Client: Which surface does this minibinder cover? Its target is a putative bacterial toxin-antitoxin system toxin of the PIN family.

Target: MISAVLDTNVLASGTVSSYNPPSQILDAWRLGQFELITSEHIINELYRTFQKPYFQNHISADDMISFIDLLQNESTITPITTKVSGVAVHPEDDIILATAVSAKADYLVTGDVRLLQKVGSTFREVKLVNPIDFLKILKQQT

Starting binder: DKNVRLLGHQLYFLFKQLGRDVTLERMKEVARHMLAGVERAGSTERPAVHRVVRRAMKKFGLDMRDVPTVTQAVLVFLPRMAEREARERRRQ

Predicted complex (target, then binder):
């Protein structure tokens, strides 16, 4: 089974709308099409992201609570055992990379063009892909 | 019950993504009915789960076009539930 780490914005954006690639990726997870890997760090960052005005205006508190509950209990939570520093544009993205490497995930899914440009398509055997390309990969595996 | 809560949350998001107007409390009731039905059926294979899902969705007036999708979500949930319960038994 394909495994993937979703960056924090893909997770948060997936809760907002039914018709965007992040929400389709979360549907694929619910239907068992890939293993979702995350870390306590990403979950804590997601809590903070949900407090931003955009998300406060677009999703309910029930959605935030229920989604985080599902991540904590139905995804694979990995400890971060590999240090990554100075690789990404922003330090918080180094920790997302470290999550993916620590779990030996097949993919890291991110819509951040600057991260993709700086790191490239592969980092320590983890493939970096945008959400649209990840959906294509999921559809081809079946 | 933790399993009712978690399945209820999964159903909540699943139905919202399908464009259905549902509440968390209603989905927990549906989840309780489905989990009890799976236990009574004595099987977690697709045919048994499909029958349990169909019966529960009909009982709660849910859109029967969604039965295949809901059946798949429950089939994904059940082995994860069993693994979690096994881990918790090992700790206590």
């Amino acid at each position: 089974m394909i495994s993937a780490v979703l960056d924090t914005n893909v997770l948060a954006s997936g809760t907002v709308s039914s018709y965007n690639p992040p929400s389709q990726i979360l549907d694929a997870w619910r239907l068992g099409q890939f293993e979702l890997i995350t870390s306590e760090h990403i979950i804590n960052e997601l809590y903070r992201t949900f407090q931003k005005p955009y998300f406060q205006n677009h999703i309910s508190a029930d959605d935030m609570i229920s989604f985080i509950d599902l991540l904590q209990n139905e995804s694979t939570i990995t400890p971060i055992t590999t240090k990554v520093s100075g690789v990404a544009v922003h330090p918080e993205d180094d920790i997302i990379l470290a999550t993916a490497v620590s779990a030996k995930a097949d993919y890291l899914v991110t819509g951040d063009v600057r991260l993709l440009q700086k790191v490239g398509s592969t980092f320590r055997e983890v493939k970096l892909v945008n959400p649209i390309d990840f959906l294509k990969i999921l559809k081809q595996q079946t | 019950d933790k399993n009712v809560r978690l399945l209820g949350h999964q159903l909540y998001f699943l139905f919202k993504q399908l464009g259905r107007d549902v509440t968390l409390e209603r989905m927990k009731e549906v989840a309780r009915h489905m989990l009890a039905g799976v236990e009574r059926a004595g099987s977690t294979e697709r045919p048994a789960v499909h029958r349990v899902v169909r019966r529960a969705m009909k009982k709660f007036g849910l859109d029967m076009r969604d039965v295949p999708t809901v059946t798949q979500a429950v089939l994904v949930f059940l082995p994860r539930m069993a693994e979690r319960e096994a881990r918790e038994r090992r700790r206590q």

Consultant: It covers a mostly helical face where leucines and a phenylalanine lie among acidic side chains. Binder helix 1 sets Phe13 against target Phe67 and Leu70, while helix 4 reaches target Leu31 and Glu74. All structures and outcomes here are computed, with no experiment behind them. Each variant is compared with the reference, meaning the best design so far.

Client: What does p.Gln10Trp do in helix 1?

Consultant: The modelled interaction gets much stronger, and this variant becomes the reference. Glutamine rests only on target Leu70, whereas tryptophan also reaches Trp29, Arg30 and Glu74. Its broad ring probably buries surface that glutamine leaves open.

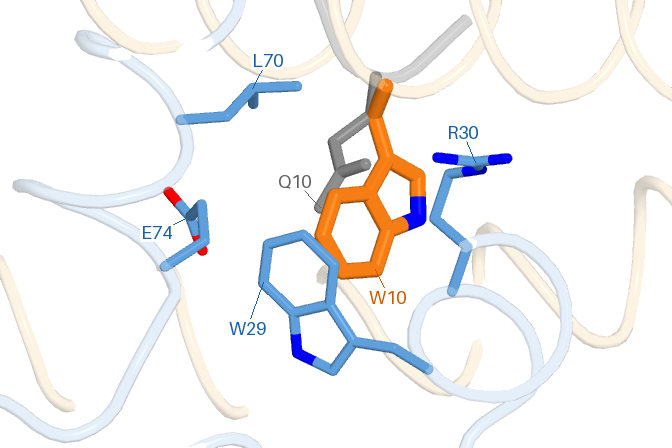
Substitution p.Gln10Trp, with the old side chain gray, the new one orange, and target Trp29, Arg30, Leu70 and Glu74 blue. Each close-up shows one of several predicted models, with close polar atoms joined by dashes; only those that persist from model to model count as bonds in the text.

Client: And p.Phe15Leu in helix 1 with p.Leu24Ile in helix 2?

Consultant: That is a better predicted binder, so both substitutions are kept. Neither residue at 15 has a lasting target contact. Leu24 only grazes target Ser66, while Ile24 lies against Asp62. Elsewhere, binder Leu14 meets target Leu31, and binder Gln17 and Arg80 gain hydrogen bonds. The helices may settle more snugly, but neither substitution can be credited alone.

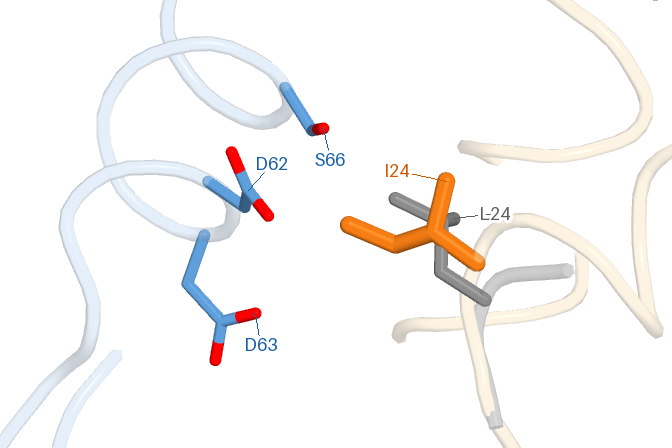
Substitution p.Leu24Ile beside target Asp62, Asp63 and Ser66.

Client: What about p.Trp10Gln on that background?

Consultant: Predicted binding is much weaker, and tryptophan stays. Glutamine holds target Leu70 but gives up Trp29, Arg30 and Glu74, supporting the idea that the ring's wider coverage matters here.

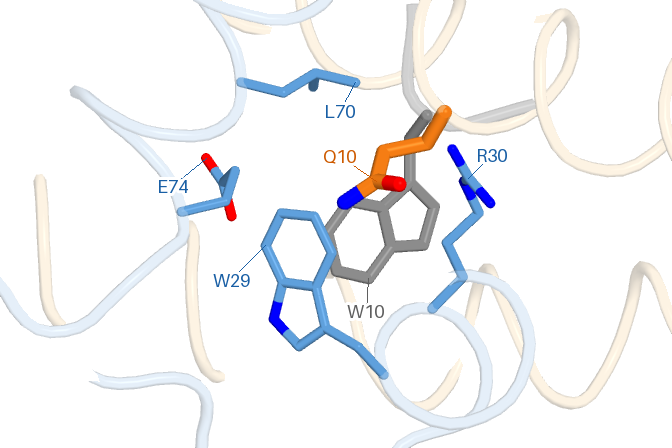
Substitution p.Trp10Gln with target Trp29, Arg30, Leu70 and Glu74.

Client: How does p.Val76Leu fare in helix 4?

Consultant: It makes a far poorer predicted binder and is dropped. Valine fits against target Leu31 and Gly32; leucine keeps only Leu31, and binder Gln72 loses its hydrogen bond to that residue's backbone. Both side chains are hydrophobic, so the likely problem is shape, with the longer one fitting badly so near the target's main chain.

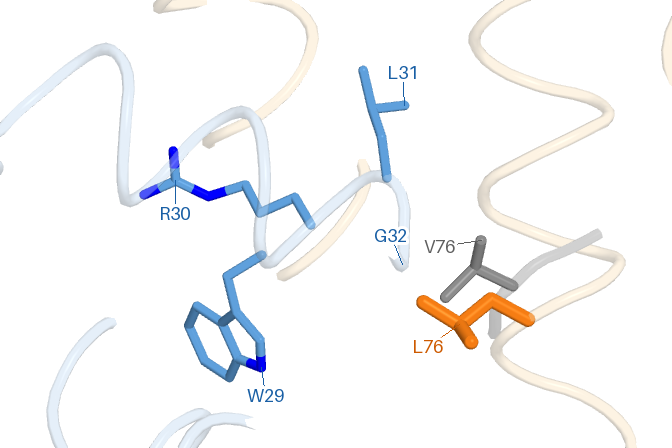
Substitution p.Val76Leu near target Trp29, Arg30, Leu31 and Gly32.

Client: Suppose p.Gly19Leu, in a loop, comes with p.Arg80Phe in helix 4?

Consultant: The modelled interaction weakens sharply, and neither is kept. In the reference, Gly19 brushes target Tyr19, and Arg80 hydrogen-bonds to the backbone of target Glu74. The variant cannot be placed reliably, so its contacts are unknown. Losing either glycine's backbone freedom or arginine's polar tip could be responsible.

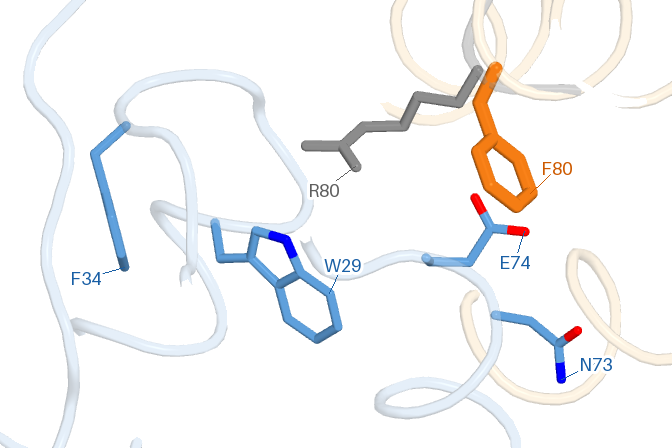
Substitution p.Arg80Phe, overlaid on the reference pose, with target Trp29, Phe34, Asn73 and Glu74.

Client: What happens with p.Tyr12Arg in helix 1?

Consultant: Predicted binding gets weaker, so tyrosine remains. It both leans on target Asp63 and hydrogen-bonds to it. Arginine offers a salt bridge instead, but the packing goes, as do the contacts of binder His9 with target Asp69. An added charge pair apparently fails to repay those losses.

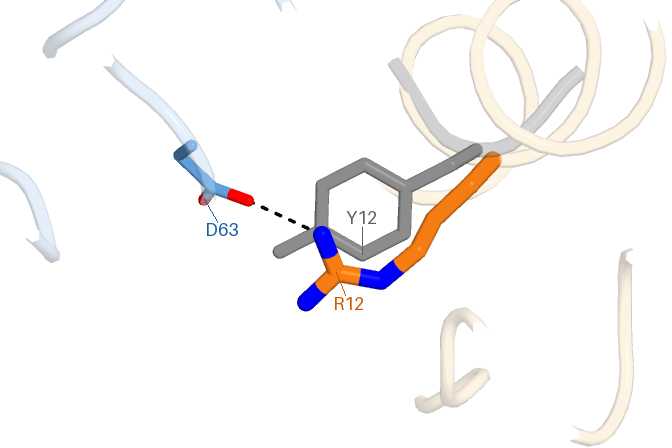
Substitution p.Tyr12Arg facing target Asp63.

Client: And p.Lys16Glu, one turn along?

Consultant: This is a poorer predicted binder, and the reference stands. Lysine forms a salt bridge with target Asp63, while glutamate merely skims Ser18. Reversing the charge removes an attraction and probably adds repulsion near an acidic patch.

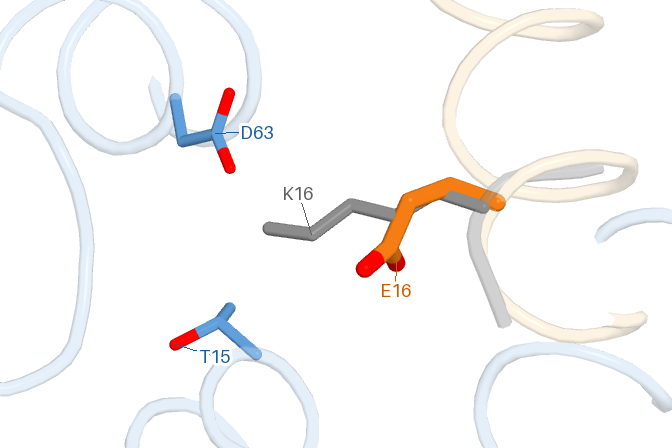
Substitution p.Lys16Glu with target Thr15 and Asp63.

Client: How about p.Lys2Ala in helix 1 plus p.Arg84Phe in helix 4?

Consultant: Together they greatly weaken the modelled interaction and are set aside. Lys2 hydrogen-bonds to target Asn73, and Arg84 pairs with the charge of target Glu74. Neither new side chain can do such a job, but with no trustworthy arrangement for the variant, that explanation is an inference and the blame cannot be divided.

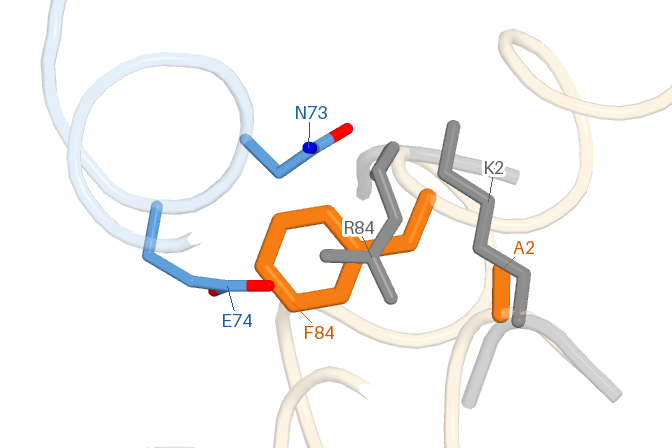
Substitutions p.Lys2Ala and p.Arg84Phe, overlaid on the reference pose, with target Asn73 and Glu74.

Client: What comes of p.Trp10Tyr with p.Gln72Phe in helix 4?

Consultant: A much poorer predicted binder, so neither carries forward. Tyrosine retains target Arg30 and Leu70 but misses Trp29 and Glu74. Gln72 touches target Leu31 and hydrogen-bonds to its backbone, whereas phenylalanine cannot donate that bond and finds no stable partner. Either loss may contribute.

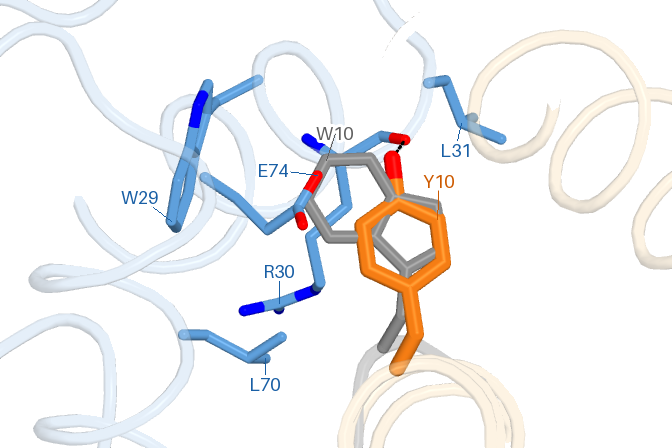
Substitution p.Trp10Tyr among target Trp29, Arg30, Leu31, Leu70 and Glu74.

Client: And p.Trp10Gln with p.Leu18Arg, both in helix 1?

Consultant: The modelled interaction gets stronger, and this pair enters the reference. Position 10 again shrinks to a contact with target Leu70. Position 18 trades a backbone hydrogen bond with target Tyr19 for a salt bridge to Asp27, and binder Arg80 now bridges to target Glu74. Since p.Trp10Gln alone does badly on the same background, the gain points to Arg18, plausibly through its new charge pair.

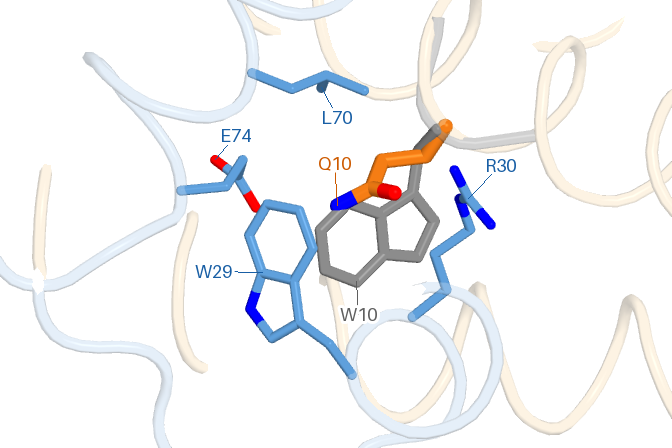
Substitution p.Trp10Gln beside target Trp29, Arg30, Leu70 and Glu74.

Client: From there, what do p.Gln10Phe and, in helix 4, p.Phe77Tyr give?

Consultant: Far weaker predicted binding, and both are discarded. Phe10 adds target Arg30 to the Leu70 contact, and Tyr77 sits on target Glu74 as phenylalanine does. Binder Arg80 loses its bridge to that glutamate, perhaps disturbed by the new hydroxyl, but the contacts hardly explain so large a drop.

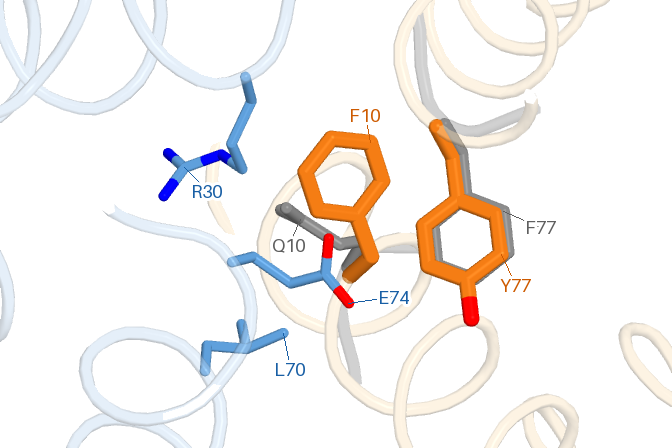
Substitutions p.Gln10Phe and p.Phe77Tyr with target Arg30, Leu70 and Glu74.

Client: What if p.Gln10Ala accompanies p.Arg80Tyr?

Consultant: The variant is a much poorer predicted binder and is not kept. The binder shifts, with Ala10 meeting target Arg30 and Leu31 instead of Leu70. Tyr80 gives up the bridge to target Glu74, lies against Met1, Gly32 and Gln33, and hydrogen-bonds to Gln141. Binder Lys2 and Leu6 both leave target Asn73. The fresh contacts seem not to compensate for the displaced ones.

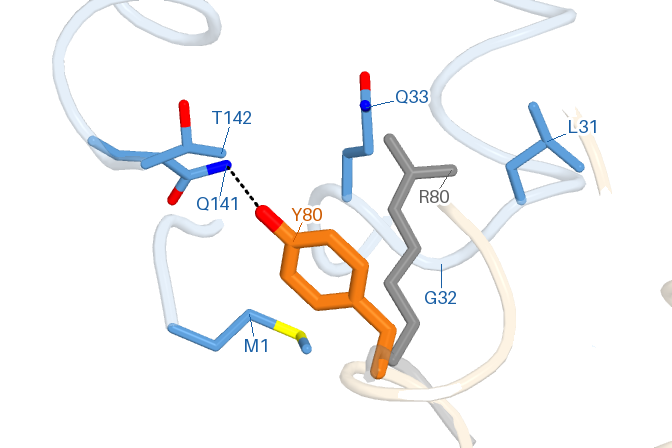
Substitution p.Arg80Tyr, with the old binder overlaid on the new pose, near target Met1, Gly32, Gln33 and Gln141.

Client: How do p.Arg5Tyr and p.Gln10Val do in helix 1?

Consultant: The modelled interaction becomes far weaker, leaving the reference unchanged. Tyr5 touches and hydrogen-bonds to target Asp69 but lacks arginine's salt bridge, while Val10 keeps the contact with target Leu70. Binder His9 and Ile24 lose target Asp69 and Asp62, respectively. The missing charge may matter, as may valine's low preference for helices.

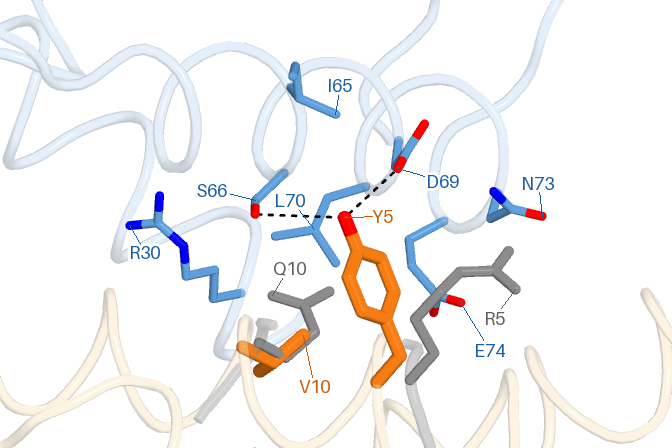
Substitutions p.Arg5Tyr and p.Gln10Val with target residues including Asp69 and Leu70.

Client: What does p.Phe77His do by itself?

Consultant: It greatly weakens predicted binding, so phenylalanine stays. The phenyl ring rests on target Glu74, which the smaller, more polar histidine scarcely reaches, and binder Gln17 also loses its packing against target Ser23. Glutamate has a nonpolar stem beneath its charge, and that may be what suits phenylalanine.

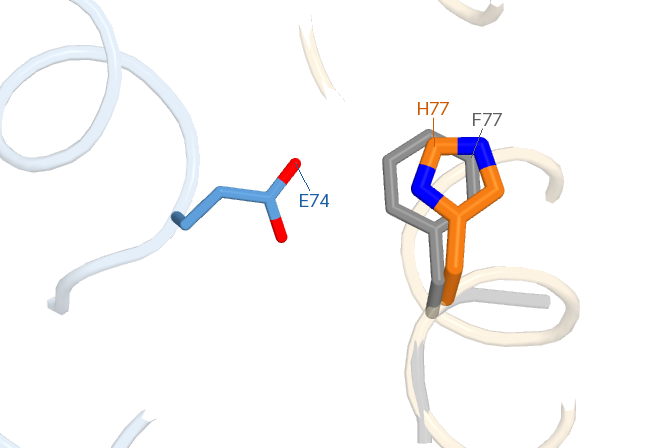
Substitution p.Phe77His next to target Glu74.

Client: And p.Gln17Arg with p.Arg18Leu in helix 1?

Consultant: That yields a poorer predicted binder, and neither is adopted. Arg17 takes over the salt bridge to target Asp27 but lacks glutamine's hydrogen bonds to Ser18 and Ser23. Leu18 only brushes target Tyr19, binder Leu14 leaves target Leu31, and binder Arg80 loses its salt bridge. Where the charge sits appears to matter, along with what it replaces.

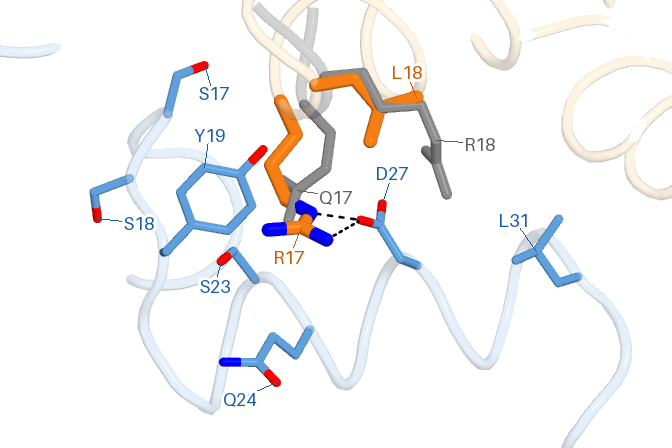
Substitutions p.Gln17Arg and p.Arg18Leu near target Ser18, Tyr19, Ser23 and Asp27.

Client: What about p.Phe13Leu with p.Arg84Val?

Consultant: Modelled binding is much weaker, so the reference holds. Phe13 nestles among target Arg30, Asp63, Ser66, Phe67 and Leu70, while Arg84 engages target Glu74 and the backbone of Asn73. The variant has no dependable placement. Leucine may underfill the central patch, and valine cannot form a salt bridge, but their effects are not separated.

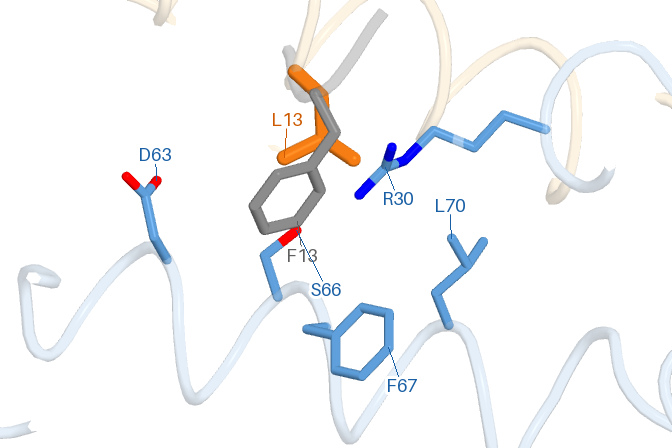
Substitution p.Phe13Leu among target Arg30, Asp63, Ser66, Phe67 and Leu70.

Client: And p.Leu6Val with p.Leu14Pro in helix 1?

Consultant: They make a far poorer predicted binder and are rejected. Leu6 normally lies on target Asp69 and Asn73, and Leu14 on target Arg30 and Leu31. No credible complex emerges to show new contacts. Proline probably disrupts the helix, although valine's shorter reach could also contribute.

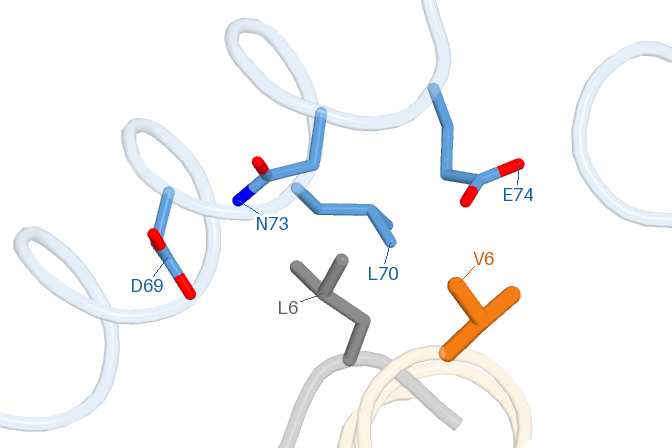
Substitution p.Leu6Val with target Asp69, Leu70, Asn73 and Glu74.

Client: Which design is best overall?

Consultant: The one carrying p.Phe15Leu, p.Leu18Arg and p.Leu24Ile, with position 10 back at glutamine. It is a far better predicted binder than the start, and its interface is modelled with confidence.

Final binder: DKNVRLLGHQLYFLLKQRGRDVTIERMKEVARHMLAGVERAGSTERPAVHRVVRRAMKKFGLDMRDVPTVTQAVLVFLPRMAEREARERRRQ

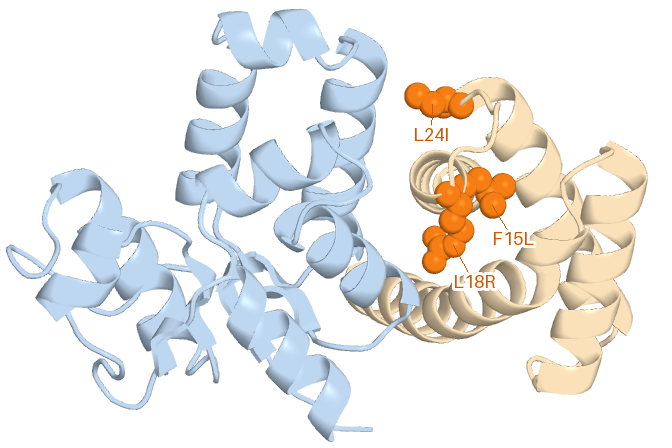
The whole final complex, with the target pale blue, the binder pale orange, and side chains that differ from the start as orange spheres.

Client: So what does this target want from a binder?

Consultant: The predictions favor a fitted hydrophobic center ringed by positive charges. Binder Phe13 and Leu14 cover the patch around target Leu31, Phe67 and Leu70. Binder Arg5, Lys16 and Arg18 pair with target Asp69, Asp63 and Asp27, respectively, while binder Arg80 and Arg84 share target Glu74. Binder Gln17 and Gln72 add hydrogen bonds to the target's backbone.

The clearest preferences on the binder are tyrosine at 12, positive side chains at 16 and 18, compact valine at 76 and a nonpolar ring at 77. Tryptophan beats glutamine at 10 when 18 is leucine, but is untested alongside Arg18. Support for the other positions rests on contacts and paired substitutions, so it is less certain.

The predictions argue against a negative charge facing target Asp63, extra length at binder position 76 and histidine at 77. They also suggest avoiding proline within helix 1, and keeping the salt-bridging arginines rather than exchanging them for uncharged side chains.